Q: What surface does this antibody Fv cover on its target, the DUF2087 domain-containing protein from Nocardiopsis?

A: It spans helices and neighbouring loops, where exposed nonpolar side chains lie among several arginines. All structures and binding outcomes here come from computation, not measurement.

Q: The target sequence is: MPRGRITQIPVRRGDRLIVLDHVARALDPGVRYTEPELNRVLSRFSSDLAVLRRGLLDEGFLEHDRTRYWRCGGTVDL

The starting Fv is: VH: EVQLVESGGGLVQPGGSLRLSCAASGFTVSLYFMSWVRQAPGKGLEWVASIFSVLGITDYADSVKGRFTISADTSKNTAYLQMNSLRAEDTAVYYCAREVVWLLSPVLWGQGTLVTVSS VL: DIQMTQSPSSLSASVGDRVTITCRASQDIYKFLAWYQQKPGKAPKLLIYSASNLQSGVPSRFSGSGSGTDFTLTISSLQPEDFATYYCQQGLSDSWTFGQGTKVEIK

Computed backbone of the complex, before any changes:
């Protein structure tokens, strides 16, 4: 039985932002993730981690320096 | 106030079916990973299934895959666990839990509902 | 599967004692480790997330440490309400696994 995962990020930007916002909510706003740690969180949503990570970066939900990634946008729900 | 209330447990014969409900209040079920975790009498905790319904994401423990189905109804703000082909080893208290999305851990738990599978 | 092994399986302690429970993962789980308290007839309660972060509303006598494969829960001064069973849980994989539990009993 196939696992339910995002297989494709929507082309229409409005729908894409909604999906990416839901993914970004899985990131702790106070944490600077190594790439393996980020990938662990993202892998829960999609097997195509590079596309998902690129989308988050392109739409401003995620920033990085040489070694770490951190959440910089999206809905905060706590 | 945030709250989870499980229902639907009971006594059922092997091979039978039950549907558990997890009614949520104080938050929107579809926006969180919701999970079922069970505990056999006198035993430890075992994860069963998870759902993130707004994105259609589901996952199951190998021990229940093919027999159990997790779902959610946004209009009723309720998650469900449909349990088919029940076995004696499925006997447990079943807890519904909400994950805090960024913790990757269940945080809010219901009080549980007992499922007994016995001839 | 990522196996989580707790030590000890049970312990007896007095009010005021410092209690230490360990959890060992079968592989590197980075910091993806949570600790739970469970009292008889009740649901588990999250105490510590991400190995060392205290959950809101949890008394400061609880603390967590460790990363990688070896983790520790410490209760600095045991209180009457702390007699319970404690579980660790790995969050590295989608298939969460829990330790077998450590029962803390009154001496």
């Amino acid at each position: 039985m196939p696992r339910g995962r995002i297989t494709q990020i929507p082309v229409r930007r409005g729908d894409r932002l909604i999906v990416l916002d839901h993914v970004a909510r899985a990131l702790d706003p106070g944490v600077r993730y190594t790439e393996p740690e980020l990938n662990r969180v993202l892998s829960r949503f999609s097997s195509d981690l590079a596309v998902l990570r690129r989308g988050l970066l392109d739409e401003g939900f995620l920033e990085h320096d040489r070694t770490r990634y951190w959440r910089c946008g999206g809905t905060v729900d706590l | 106030e945030v709250q989870l209330v499980e229902s639907g447990g009971g006594l059922v014969q092997p091979g039978g079916s039950l549907r558990l409900s997890c009614a949520a209040s104080g938050f929107t079920v579809s926006l969180y990973f919701m999970s079922w975790v069970r505990q056999a009498p006198g035993k430890g905790l075992e994860w069963v299934a998870s759902i993130f319904s707004v994105l259609g994401i589901t996952d199951y423990a190998d021990s229940v895959k093919g027999r159990f189905t997790i779902s959610a109804d946004t209009s009723k703000n309720t998650a469900y666990l449909q349990m088919n082909s029940l076995r004696a080893e499925d006997t447990a208290v079943y807890y519904c839990a909400r994950e805090v999305v960024w913790l990757l851990s269940p945080v809010l738990w219901g009080q549980g509902t007992l499922v007994t599978v016995s001839s | 599967d990522i196996q989580m092994t707790q030590s000890p399986s049970s312990l007896s302690a007095s009010v005021g004692d410092r209690v230490t429970i360990t959890c060992r993962a079968s592989q590197d789980i980075y910091k993806f480790l949570a600790w739970y308290q469970q009292k008889p007839g009740k649901a588990p309660k999250l105490l510590i997330y991400s190995a060392s972060n205290l959950q809101s509303g949890v008394p400061s006598r609880f603390s967590g440490s460790g990363s990688g494969t070896d983790f520790t829960l410490t209760i600095s001064s045991l209180q009457p309400e702390d007699f319970a069973t404690y579980y660790c849980q790995q969050g590295l994989s989608d298939s969460w696994t829990f330790g077998q539990g450590t029962k803390v009993e009154i001496k």

How does it sit?

A: Numbering runs sequentially along each chain; binder residues carry VH or VL, and the rest are the target's. VH Phe33, Phe52, Leu55 and Ile57 gather around Phe45, while CDR-H3 lies against Ala26 to Asp28. The CDR-L3 backbone hydrogen-bonds to Arg40, and acidic side chains meet Arg3, Arg5, Arg40 and Arg44. This is the first template, the design that each variant is built on and compared with.

Q: What do VL S93T and D94N do in CDR-L3?

A: The variant scores about level with the template and is not kept. VL Thr93 retains the backbone bond to Arg40. VL Asn94 trades salt bridges with Arg5, Arg40 and Arg44 for hydrogen bonds to the last two, so the charge seems dispensable.

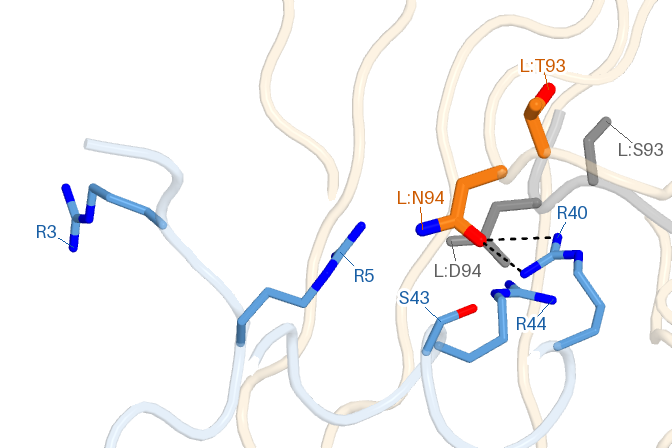
VL S93T and D94N near target Arg5, Arg40 and Arg44, with old side chains gray, new ones orange and the target blue. Only one of the repeated predictions is pictured each time, with dashes for its possible hydrogen bonds; a bond that most other predictions lack is treated as absent in the text.

Q: What about VH Y32L and D59E with VL Y30F?

A: The calculation disfavors them, and gives no reliable pose. The tyrosines only graze Asp77 and Pro36, whereas VH Asp59 pairs with Arg3 and Arg5. Longer glutamate might misplace that charge, but the three effects cannot be separated.

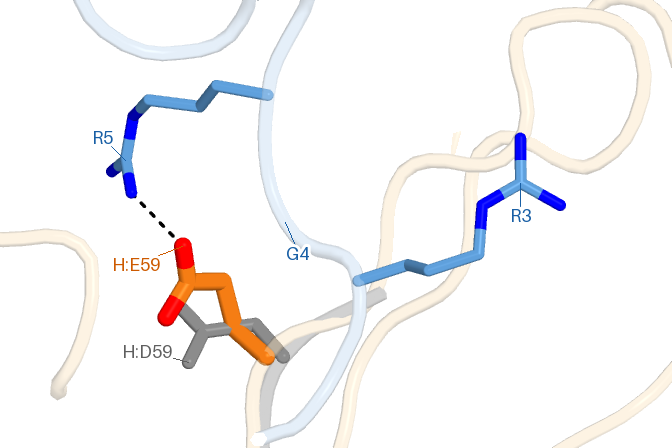
VH D59E beside target Arg3, Gly4 and Arg5.

Q: And VH L55N alone, in CDR-H2?

A: It is predicted to weaken binding greatly. VH Leu55 rests against His22 and Phe45; with asparagine, the Fv has no dependable placement. A polar amide probably suits this largely nonpolar patch poorly.

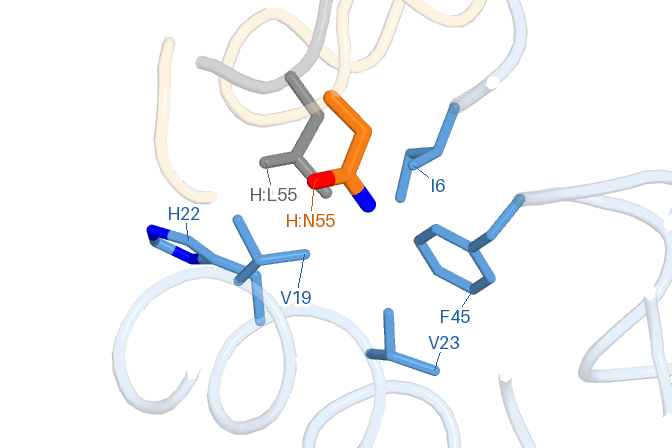
VH L55N, overlaid on the template's pose, near target His22 and Phe45.

Q: How does VH V101I fare with VL D94Y?

A: It scores below the template, with its position uncertain. Isoleucine adds bulk where VH Val101 meets Ala26, and tyrosine puts a large ring where VL Asp94 pairs with three arginines. Either could be responsible.

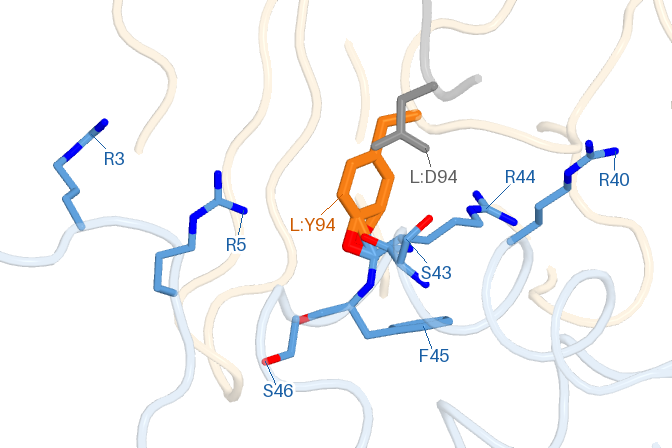
VL D94Y near target Arg5, Arg40 and Arg44.

Q: Suppose VH takes F52L, L55Y and E99D?

A: The modelled interface deteriorates sharply, and no trustworthy pose emerges. Two side chains touching Phe45 change, one losing its ring and one gaining a ring with a polar hydroxyl. The acid paired with Arg44 also shortens, so the cause is unresolved.

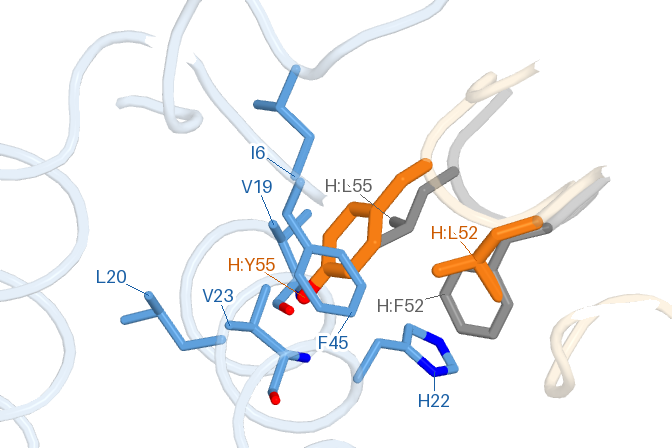
VH F52L and L55Y, overlaid on the template's pose, near target His22 and Phe45.

Q: What happens with VH W102L and VL K31S?

A: The prediction hardly moves, and the template stays. VH Trp102 covers Ala26, Leu27 and Asp28, while leucine reaches only Asp28. VL Ser31 loses a faint touch on Glu37, and VH Asp59 parts from Arg3. These contacts appear to matter little here.

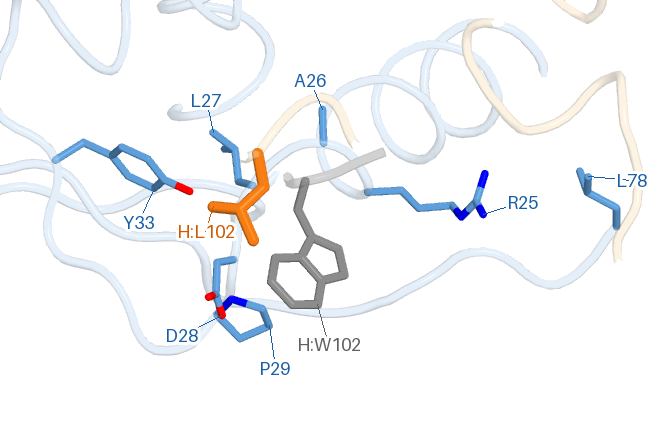
VH W102L beside target Ala26, Leu27 and Asp28.

Q: And VH F33W and L55F with VL S93T?

A: This is a better predicted binder and becomes the template. VH Phe55 keeps His22 and Phe45, adds Met1, Pro2, Ile6, Val19 and Val23, and forms a backbone hydrogen bond with Gly4. VH Trp33 still lies on Arg44 and Phe45, and VL Thr93 still bonds to Arg40, though VH Asp59 loses Arg3. A ring filling the nonpolar patch is a plausible explanation, but no mutation is tested alone.

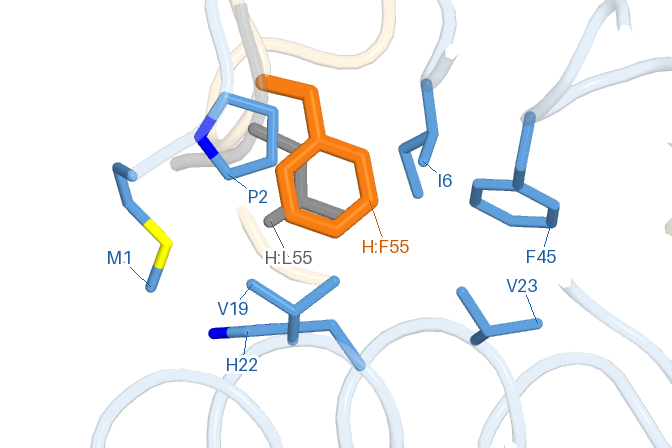
VH L55F among target Met1, Pro2, Ile6, Val19, His22, Val23 and Phe45.

Q: What comes of VH L103K with VL D94N?

A: The calculation favors the pair, and both carry forward. VH residue 103 has no persistent target contact before or after, and VL Asn94 replaces three salt bridges with a hydrogen bond to Arg40. The contacts do not explain the gain.

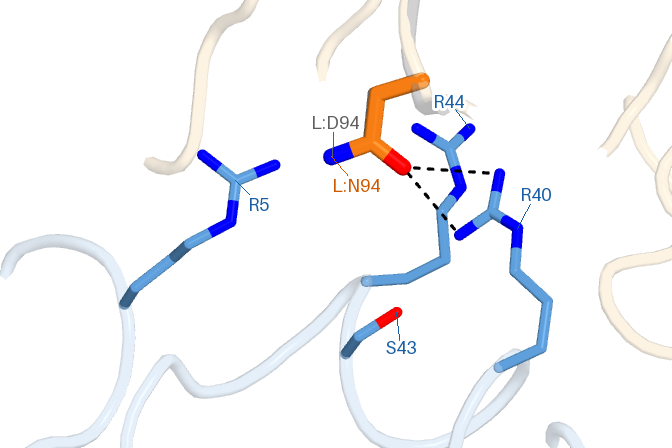
VL D94N near target Arg5, Arg40 and Arg44.

Q: How about VH F55L with VL G91K and W96A?

A: The variant scores far below the template and lacks a convincing pose. Leucine withdraws the broadly packed ring, lysine brings positive charge to a residue whose backbone bonds to Arg40, and alanine removes a tryptophan that brushes Arg40 and Arg44. All three could contribute.

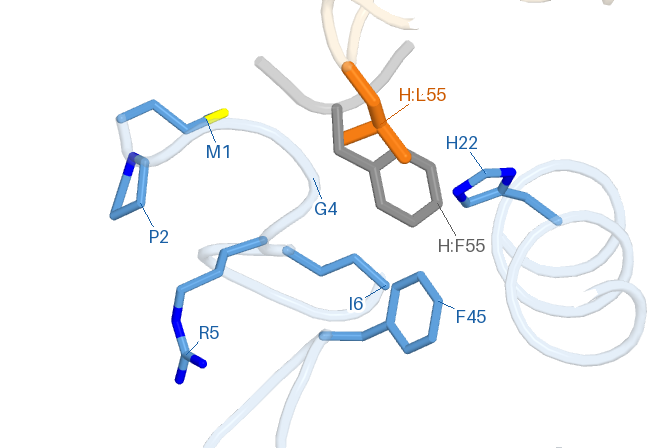
VH F55L near target Met1, Pro2, Ile6, His22 and Phe45.

Q: And VH F55S with VL G91F?

A: Predicted binding weakens greatly, leaving the pose unsettled. Small, polar serine probably cannot cover the patch around Phe45, and a ring replacing VL Gly91 may crowd Arg40.

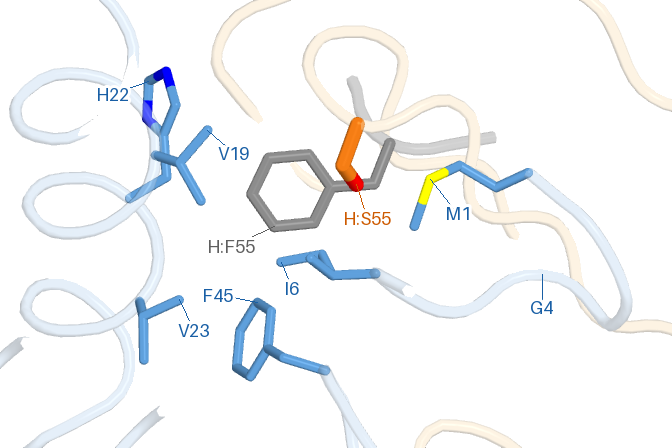
VH F55S near target Ile6, Val19, His22 and Phe45.

Q: What does VH D59E do alongside VL G91W?

A: The result is a much poorer predicted binder, with no secure placement. VH Asp59 bridges Arg5 and Arg44 in this template. Lengthening it may upset those pairs, or tryptophan may disrupt the VL Gly91 backbone bond to Arg40.

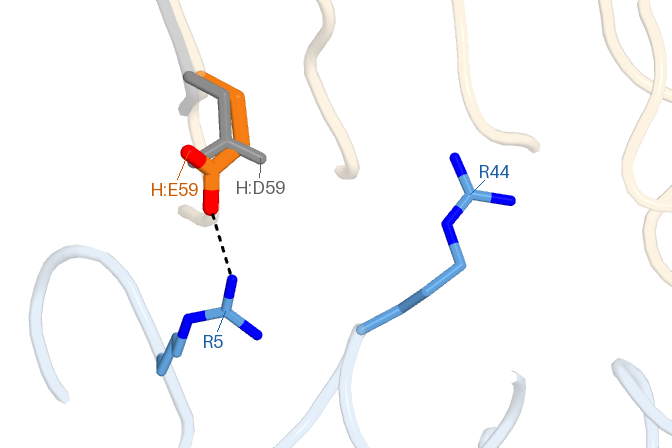
VH D59E beside target Arg5 and Arg44.

Q: What about VH V101F alone, in CDR-H3?

A: It is strongly disfavored by the calculation. Valine nestles against Ala26, Val41 and Arg44; phenylalanine keeps Ala26 but swaps the others for Arg25. VL Asn94 gains a hydrogen bond to Arg44, yet VH Val54 loses Met1, and VH Phe55 loses Met1 and Pro2. The ring seems too large and may shift the Fv.

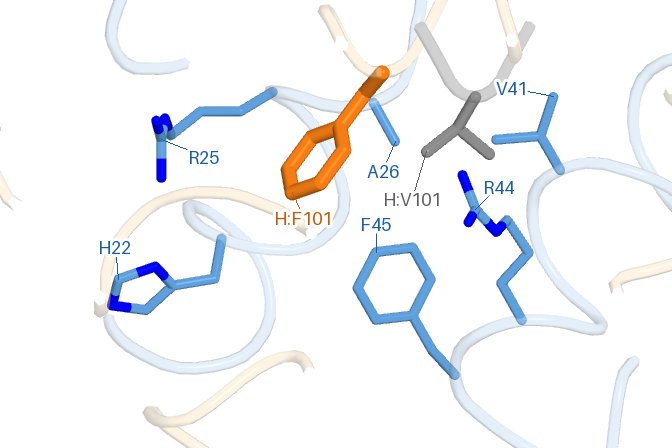
VH V101F near target Arg25, Ala26, Val41 and Arg44.

Q: How do VH S53G and L104D fare?

A: The modelled interface improves, making this the template. VH Leu104 simply lies against Arg40, whereas aspartate forms a salt bridge with it. That charge match may explain the gain, although VH Gly53, which like serine makes no lasting target contact, could help indirectly.

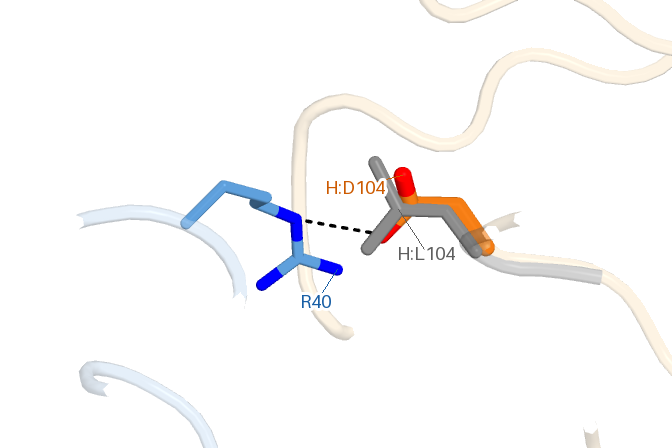
VH L104D beside target Arg40.

Q: And VH W33Q, in CDR-H1?

A: It scores far lower, with no credible pose. Tryptophan offers Arg44 and Phe45 a flat aromatic face, as the original phenylalanine does. Flexible, polar glutamine presumably cannot replace that packing.

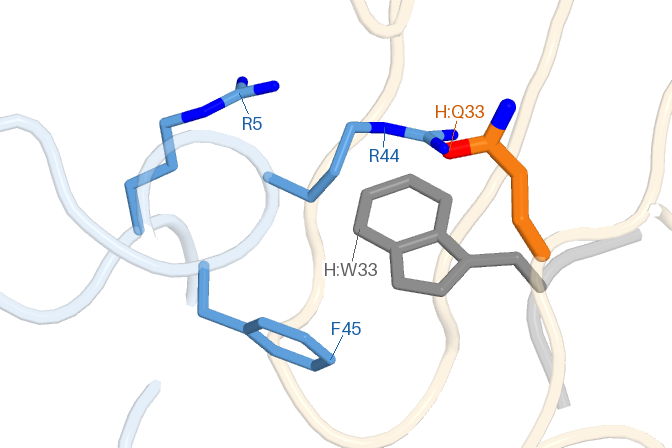
VH W33Q, overlaid on the template's pose, near target Arg44 and Phe45.

Q: What does VL L92N change?

A: Predicted binding is essentially unchanged, so leucine stays. The bond to Arg40 uses the backbone and survives the swap. VL Lys31 gains a salt bridge with Glu37, without evident benefit.

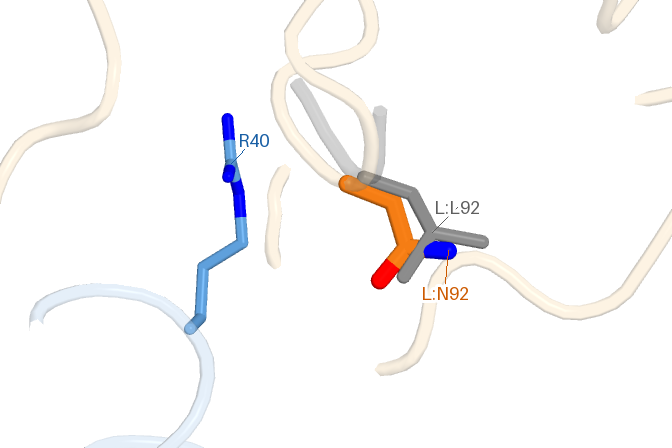
VL L92N beside target Arg40.

Q: And VH S105A, in CDR-H3?

A: It is predicted to strengthen binding and is kept. Neither side chain holds a target contact, so the reason is unclear; an effect on loop shape is possible.

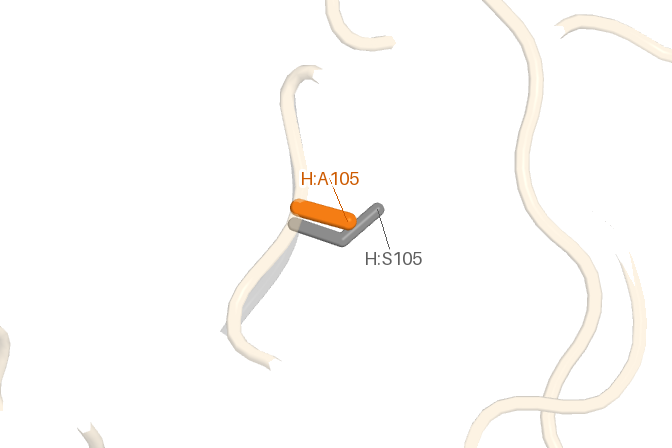
VH S105A, with no target residue near enough to draw.

Q: Which design is best overall?

A: That variant, which scores far above the start and has a confidently modelled interface. It carries VH F33W, S53G, L55F, L103K, L104D and S105A, with VL S93T and D94N.

Its sequence is: VH: EVQLVESGGGLVQPGGSLRLSCAASGFTVSLYWMSWVRQAPGKGLEWVASIFGVFGITDYADSVKGRFTISADTSKNTAYLQMNSLRAEDTAVYYCAREVVWKDAPVLWGQGTLVTVSS VL: DIQMTQSPSSLSASVGDRVTITCRASQDIYKFLAWYQQKPGKAPKLLIYSASNLQSGVPSRFSGSGSGTDFTLTISSLQPEDFATYYCQQGLTNSWTFGQGTKVEIK

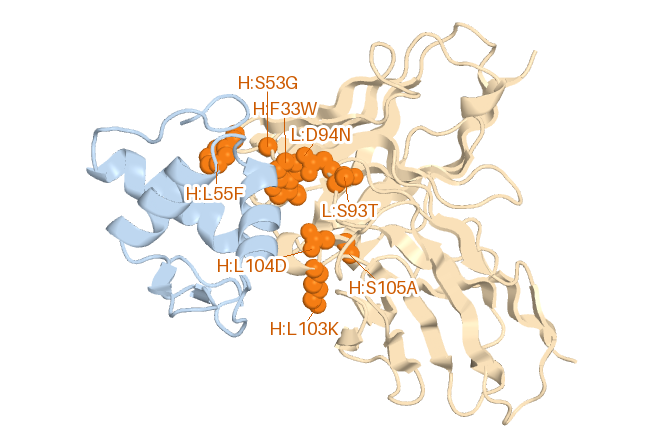
The final complex, target pale blue and binder pale orange, with side chains that differ from the start as orange spheres.

Q: What does this target want from a binder?

A: The predictions favor nonpolar packing around Phase45's patch: an aromatic ring at VH 33, and phenylalanine at VH 55 reaching His22 and the target's N-terminal residues, flanked by VH Phe52 and Ile57. Compact valine suits VH 101, against Ala26 and Val41. In the best model, acids at VH 59, 99 and 104 meet Arg5, Arg44 and Arg40 respectively, and the backbone of VL 91 to 93 also holds Arg40. VL 94 needs no charge, and VL 92 and VH 102 show some tolerance.

The clearest things to avoid, by these predictions, are polar replacements at VH 33 or 55 and a bulky ring at VH 101. Enlarging VL Gly91 or lengthening VH Asp59 also looks risky, though both appear only alongside other mutations.